The target is a nucleotidyltransferase family protein from unclassified Candidatus Micrarchaeota.

Target sequence: MEKFKLREKEIFETLKQLAECEFVIIGGYAVNAYALPRFSVDCDIVIKKKELGEIEKKLQMAGYAKMEGGDVQPLYGGSFARYEKEIEKDFFVSFDVLVDAVYDRISGAVFSAGWVFENSKKRRLYGKTVLDGIDVRIINPDALFVLKFTSARETDIRDIFMMADKVENPKWAKKEISRKIDFERNFEKIREKICSKEFKKNLEGVYGFVENAAFEKRKKILVGMKNS

Starting minibinder: SPFSGLTNSQLERVVRAMRDALVARESDPDRREALRKLLDAAERGDIDDYEFEVKFSEAFGDDADRRSRTYRAAYLIYRLWRFLRYAPPR

All structures and effects here come from comparing computed models, and none has been measured.

## Larger loop residues

What do G45W, D49E, R82N and A87Y do to the template, the best design so far? The binder's Gly45 and Ala87 make backbone hydrogen bonds to target Thr155 and Arg105, while its Asp49 and Arg82 form salt bridges with target Arg7 and Asp42.

The mutant is computed to be unfavorable, so the template stays. Tyr87 gains hydrogen bonds around target Asp71 and Glu49 keeps its bridge, but losing the Thr155, Arg105 and Asp42 bonds may outweigh this.

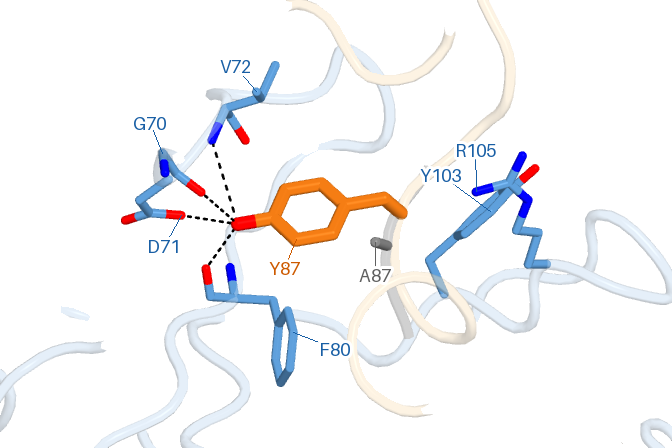
A87Y near target Gly70, Asp71 and Phe80, with the old side chain gray, the new one orange and the target blue. These views use one predicted model apiece and draw its polar contacts as dashes; a bond that most other predictions lack is treated as absent in the text.

## Helix 3 acids

How do D49V, E53L and R66A fare? Binder Asp49 and Glu53 pair with target Arg7 and Lys3, while binder Arg66 has no lasting contact.

The changes are predicted to diminish binding. Val49 and Leu53 rest against target Phe4, but hydrophobic contact apparently cannot replace the salt bridges.

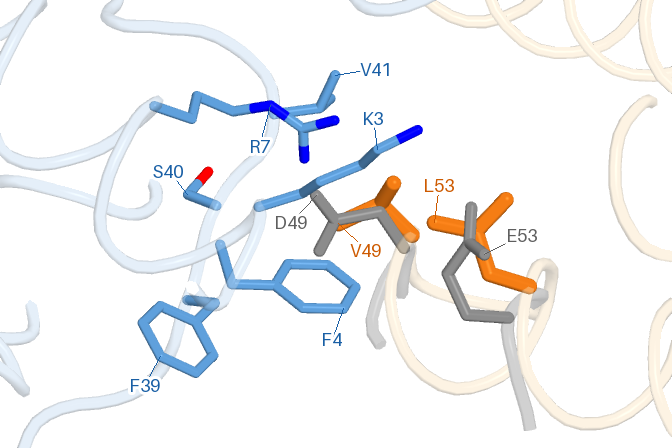
D49V and E53L near target Lys3, Phe4 and Arg7.

## Along helix 4

What about Y75H, R79K and L84Y? Binder Tyr75 hydrogen-bonds to target Arg7, Arg79 pairs with target Glu84, and Leu84 grazes target Arg105.

This set is computed to be strongly unfavorable. Lys79 keeps the bridge and Tyr84 engages Arg105, but the binder shifts. Target Arg7 loses both Tyr75 and binder Asp49 as partners, a plausible cost.

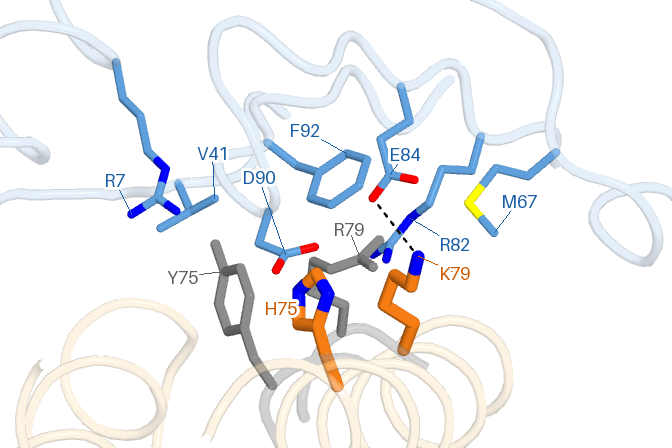
R79K and Y75H near target Arg7, Glu84 and Phe92.

## Moving an arginine

Can the binder take G45R, D49E, F83M and R85Y? Its Gly45 and Asp49 hold target Thr155 and Arg7, its Phe83 lies against target Phe80, and its Arg85 pairs with target Asp44.

The mutant is predicted to diminish binding sharply. No reliable pose emerges, so the cause is uncertain, though removing the positive charge facing Asp44 is one candidate.

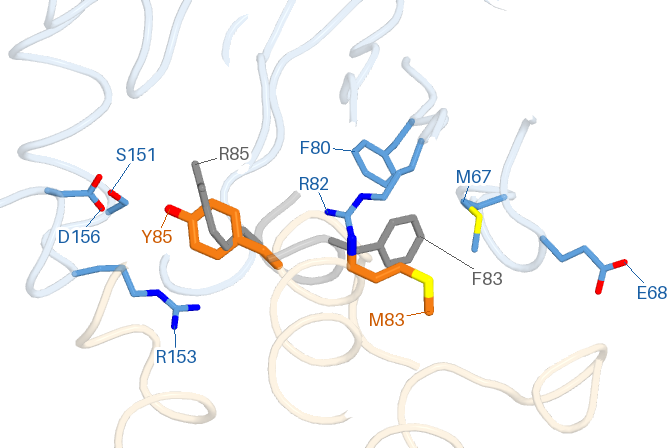
R85Y and F83M near target Phe80, Arg82 and Arg153.

## A proline in helix 3

What follows from E53P, Y78F, R79L and F83Y? Binder Glu53 and Arg79 pair with target Lys3 and Glu84. On helix 4, Tyr78 brushes target Val41 and Phe83 meets target Phe80.

The combination is computed to be highly unfavorable, with no dependable placement. It removes bridging charges, and proline may also distort the helix.

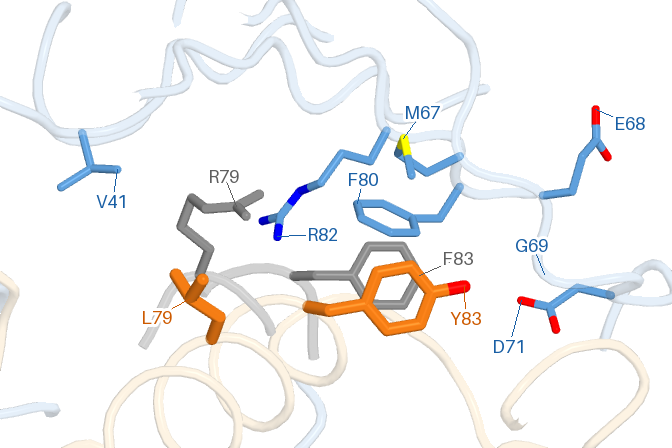
F83Y and R79L near target Met67, Phe80 and Arg82.

## Neutral side chains

How does the binder respond to D49F, Y50M, E53Q and A87Q? Its Asp49, Tyr50 and Glu53 face target Arg7, Phe4 and Lys3, and its Ala87 touches target Phe80.

Predicted binding diminishes greatly, and the model cannot settle on a pose. Neutralizing the acids opposite this basic patch is a possible reason.

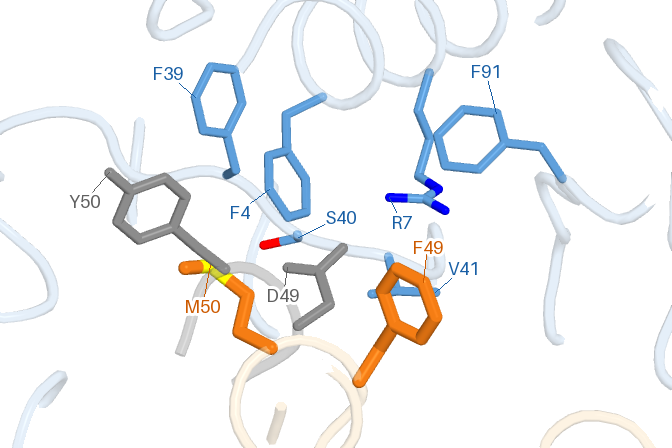
D49F and Y50M near target Phe4, Arg7 and Val41.

## Replacing aromatic rings

What happens with Y50P, F83M and R90S? Binder Tyr50 leans on target Phe4, Phe83 on target Gly69, Phe80 and Arg82, and Arg90 only skims target Asp71.

The mutant is predicted to boost binding and becomes the template. Pro50 keeps the Phe4 contact, Met83 reaches target Met67, and binder Gly5 and Leu6 gain backbone hydrogen bonds to Asp71. Flexible methionine may let this target loop settle against the binder, but F83M also appeared in an unfavorable mutant and cannot take sole credit.

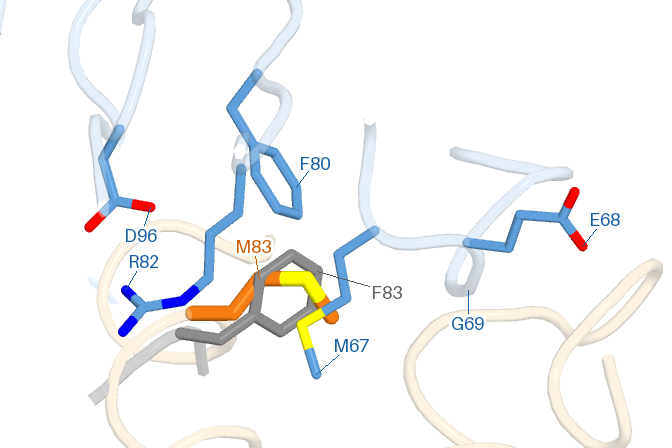
F83M near target Met67, Phe80 and Arg82.

## A charge reversal

What do N8L, D46V and R72D bring? Binder Asn8 lightly touches the target's Gly70 loop, Asp46 hydrogen-bonds to the backbone of target Glu154, and Arg72 lies against target Asp90.

They are computed to be very unfavorable. Val46 loses contact, Asp72 faces a like charge, and backbone bonds to target Asp71 and Thr155 disappear. Any of these could contribute.

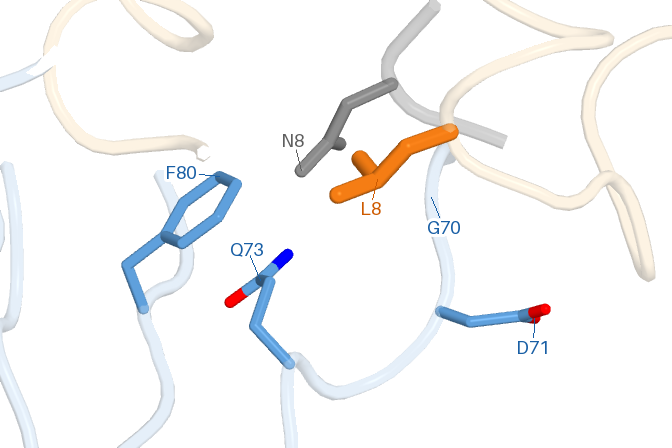
N8L near target Gly70, Gln73 and Phe80.

## Reshaping the C-terminal region

Is there room for D46E, M83I, L84W and P88I? Binder Asp46 holds target Glu154, Met83 contacts target Met67, and Leu84 grazes target Arg105. Binder Pro88 nestles among target Pro74, Tyr76, Phe80 and Tyr103.

The changes are predicted to diminish binding severely, leaving no trustworthy pose. Branched isoleucines may fit poorly where methionine and proline sat.

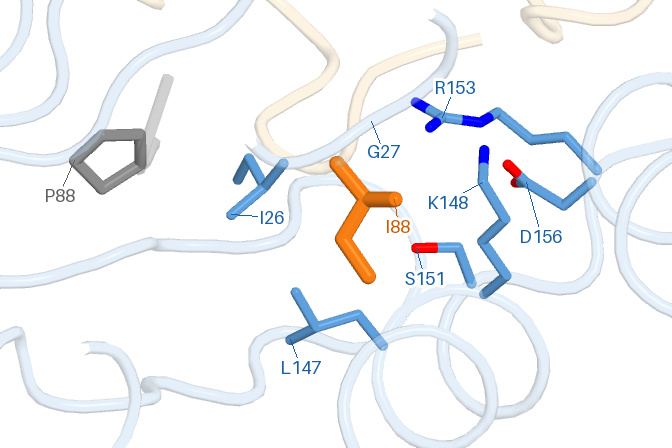
P88I laid onto the template's pose, with target Ile26, Ser151 and Arg153 drawn.

## Both ends of the chain

How about F3L, N8S, E58A and A87M? Binder Phe3 and Asn8 just brush the target's Gly70 loop, Glu58 has no steady partner, and Ala87 touches target Phe80.

This mutant is computed to be favorable, and all its changes enter the template. Leu3 bonds backbone to backbone with target Gly69, and Ser8 hydrogen-bonds to target Arg105. Met87 lies against target Gly70 and Phe80 while its backbone binds Arg105. Together they probably secure both ends of the binder.

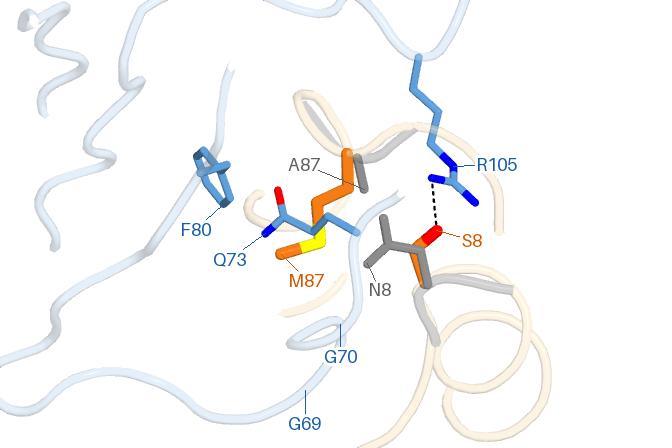
A87M and N8S near target Gly70, Phe80 and Arg105.

## Amides for charges

What is the effect of L6I, T7N, D49N and R79Q? Binder Leu6 and Thr7 lie along target Gly70 to Val72, while Asp49 and Arg79 pair with target Arg7 and Glu84.

Binding is predicted to diminish steeply. Ile6 and Asn7 detach, and the salt bridges become neutral hydrogen bonds, which are likely weaker.

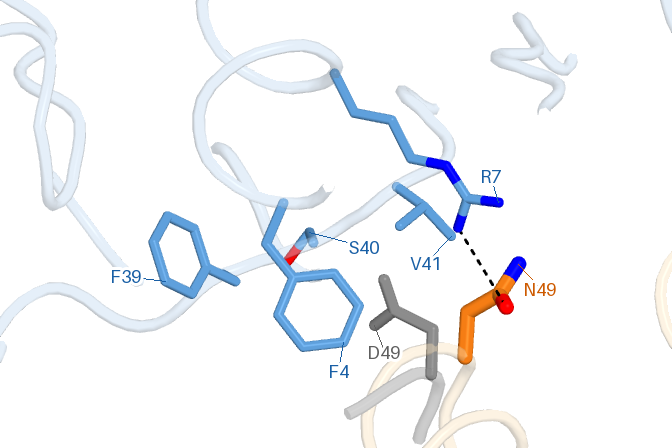
D49N near target Arg7 and Val41.

## The N-terminal tip

Where do S1A, L3F and G45K lead? Binder Ser1, Leu3 and Gly45 hydrogen-bond to target Glu68, Gly69 and Thr155, respectively.

The result is computed to be unfavorable. Lys45 retains its bond and touches target Arg153, but Ala1 and Phe3 lose theirs. A looser N-terminus may be responsible, as may lysine's positive charge beside arginine.

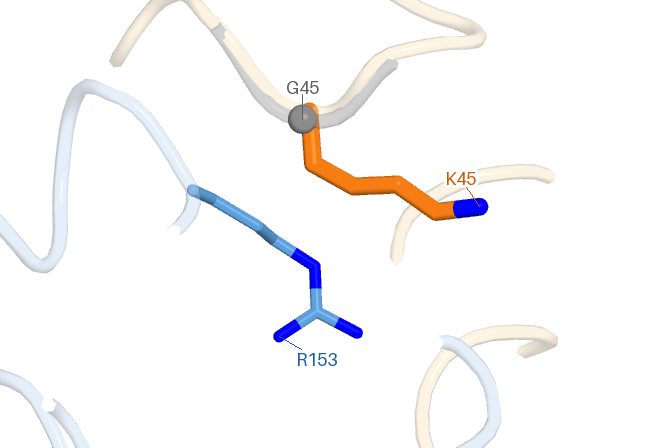
G45K beside target Arg153.

## Lysine at position 86

What comes of L6N, D49I and Y86K? Binder Leu6 bonds to the backbone of target Gly70 and Asp71, and Asp49 pairs with target Arg7. Binder Tyr86 hydrogen-bonds to target Asp44 amid Phe80, Leu98 and Val102.

The mutant is predicted to diminish binding substantially. Lys86 bridges to target Asp42, Asp44 and Asp96, yet abandons Leu98 and Val102. With the Leu6 bonds and Arg7 bridge also gone, the new charge pairs seem insufficient.

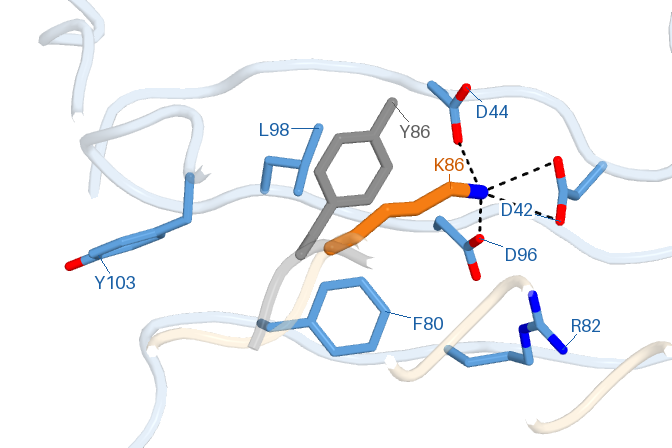
Y86K near target Asp42, Asp44, Asp96 and Leu98.

## Fewer acids

Does the interface accept L6F, D46V, D49S and E53M? Binder Leu6 holds the target's Gly70 loop, and Asp46, Asp49 and Glu53 engage target Glu154, Arg7 and Lys3.

The set is computed to be unfavorable. Phe6 extends the backbone bonding to target Val72 and Met53 reaches target Phe91, but the acids' polar contacts vanish, probably the greater loss.

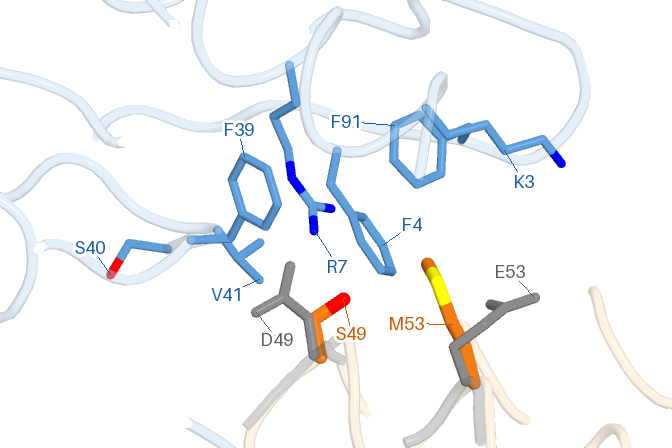
D49S and E53M near target Lys3, Arg7 and Phe91.

## Added charges

What if the binder carries L6E, R72E, Y75K and M83K? Its Leu6 holds the target's Gly70 loop, and its Arg72, Tyr75 and Met83 contact target Asp90, Arg7 and Phe80.

Predicted binding diminishes drastically, with no convincing pose. Repulsion is plausible, since the template's geometry would put Glu72 by target Asp90, Lys75 by target Arg7 and Lys83 by target Arg82.

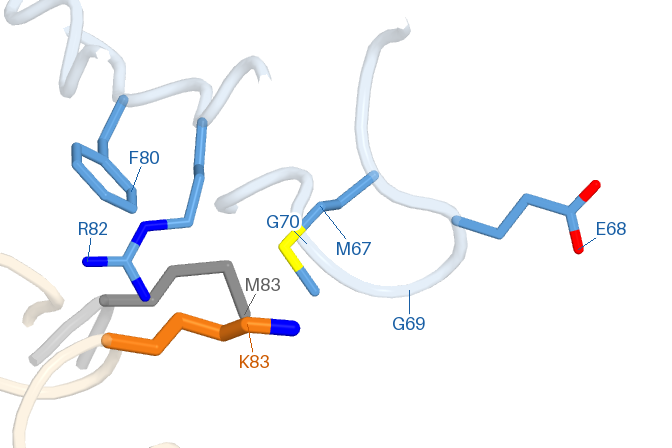
M83K near target Met67, Phe80 and Arg82.

## Aspartate at position 86

How do R44Y, D49M and Y86D play out? Binder Arg44 skims target Arg153, Asp49 pairs with target Arg7, and Tyr86 sits between target Asp44 and hydrophobic neighbors.

They are computed to be deeply unfavorable, and the binder's position becomes uncertain. Asp86 would trade a ring for a negative charge near target Asp44 and Asp96, which may compound the loss of Asp49.

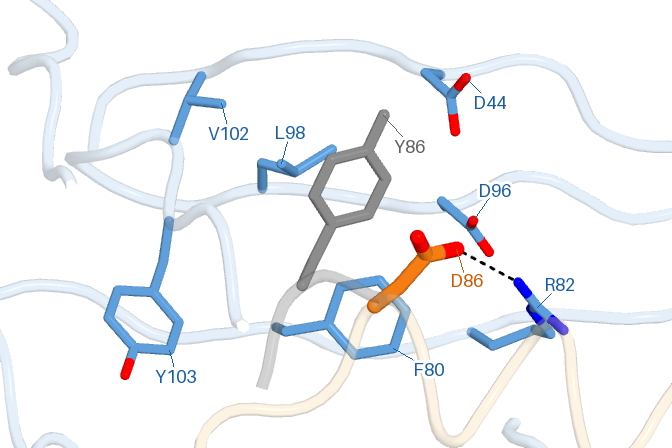
Y86D near target Asp44, Phe80 and Asp96.

## Shorter side chains

What does trimming with D46S, E53D and L84V do? Binder Asp46 hydrogen-bonds to target Glu154, Glu53 contacts target Lys3 and Phe4, and Leu84 rests on target Arg105.

The mutant is predicted to diminish binding greatly. Most local contacts survive, though Asp53 leaves Phe4. Farther away, binder Gly5 and Leu6 release the target's Gly70 loop, for reasons the contacts do not reveal.

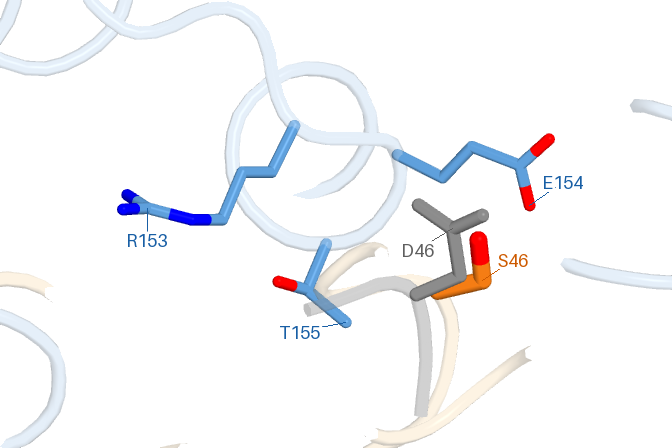
D46S near target Arg153, Glu154 and Thr155.

## What this target wants

The best design carries F3L, N8S, Y50P, E58A, F83M, A87M and R90S. Its interface is modelled with confidence, and its predicted binding is far better than the start's.

Final sequence: SPLSGLTSSQLERVVRAMRDALVARESDPDRREALRKLLDAAERGDIDDPEFEVKFSAAFGDDADRRSRTYRAAYLIYRLWRMLRYMPPS

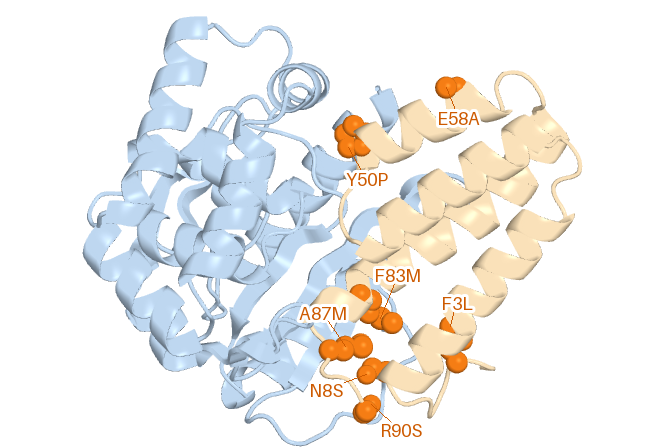
The final complex, with the target pale blue, the binder pale orange and the changed side chains as orange spheres.

The predictions favor complementary charges, with binder Asp49 and Glu53 facing target Arg7 and Lys3, and binder Arg72, Arg79, Arg82 and Arg85 facing target Asp90, Glu84, Asp42 and Asp44. Around target Phe80, they favor flexible Met83 and Met87, compact Pro88, and Tyr86, which offers both a ring and a hydroxyl. They also favor backbone hydrogen bonds from binder Leu3, Gly5 and Leu6 to target Gly69 through Asp71, with Gly45 and Asp46 holding target Thr155 and Glu154.

Since changes always came in groups, individual preferences are inferences. The predictions argue against trading salt bridges for hydrophobic contact, putting charges at binder positions 83 or 86, and loosening the binder's N-terminal loop.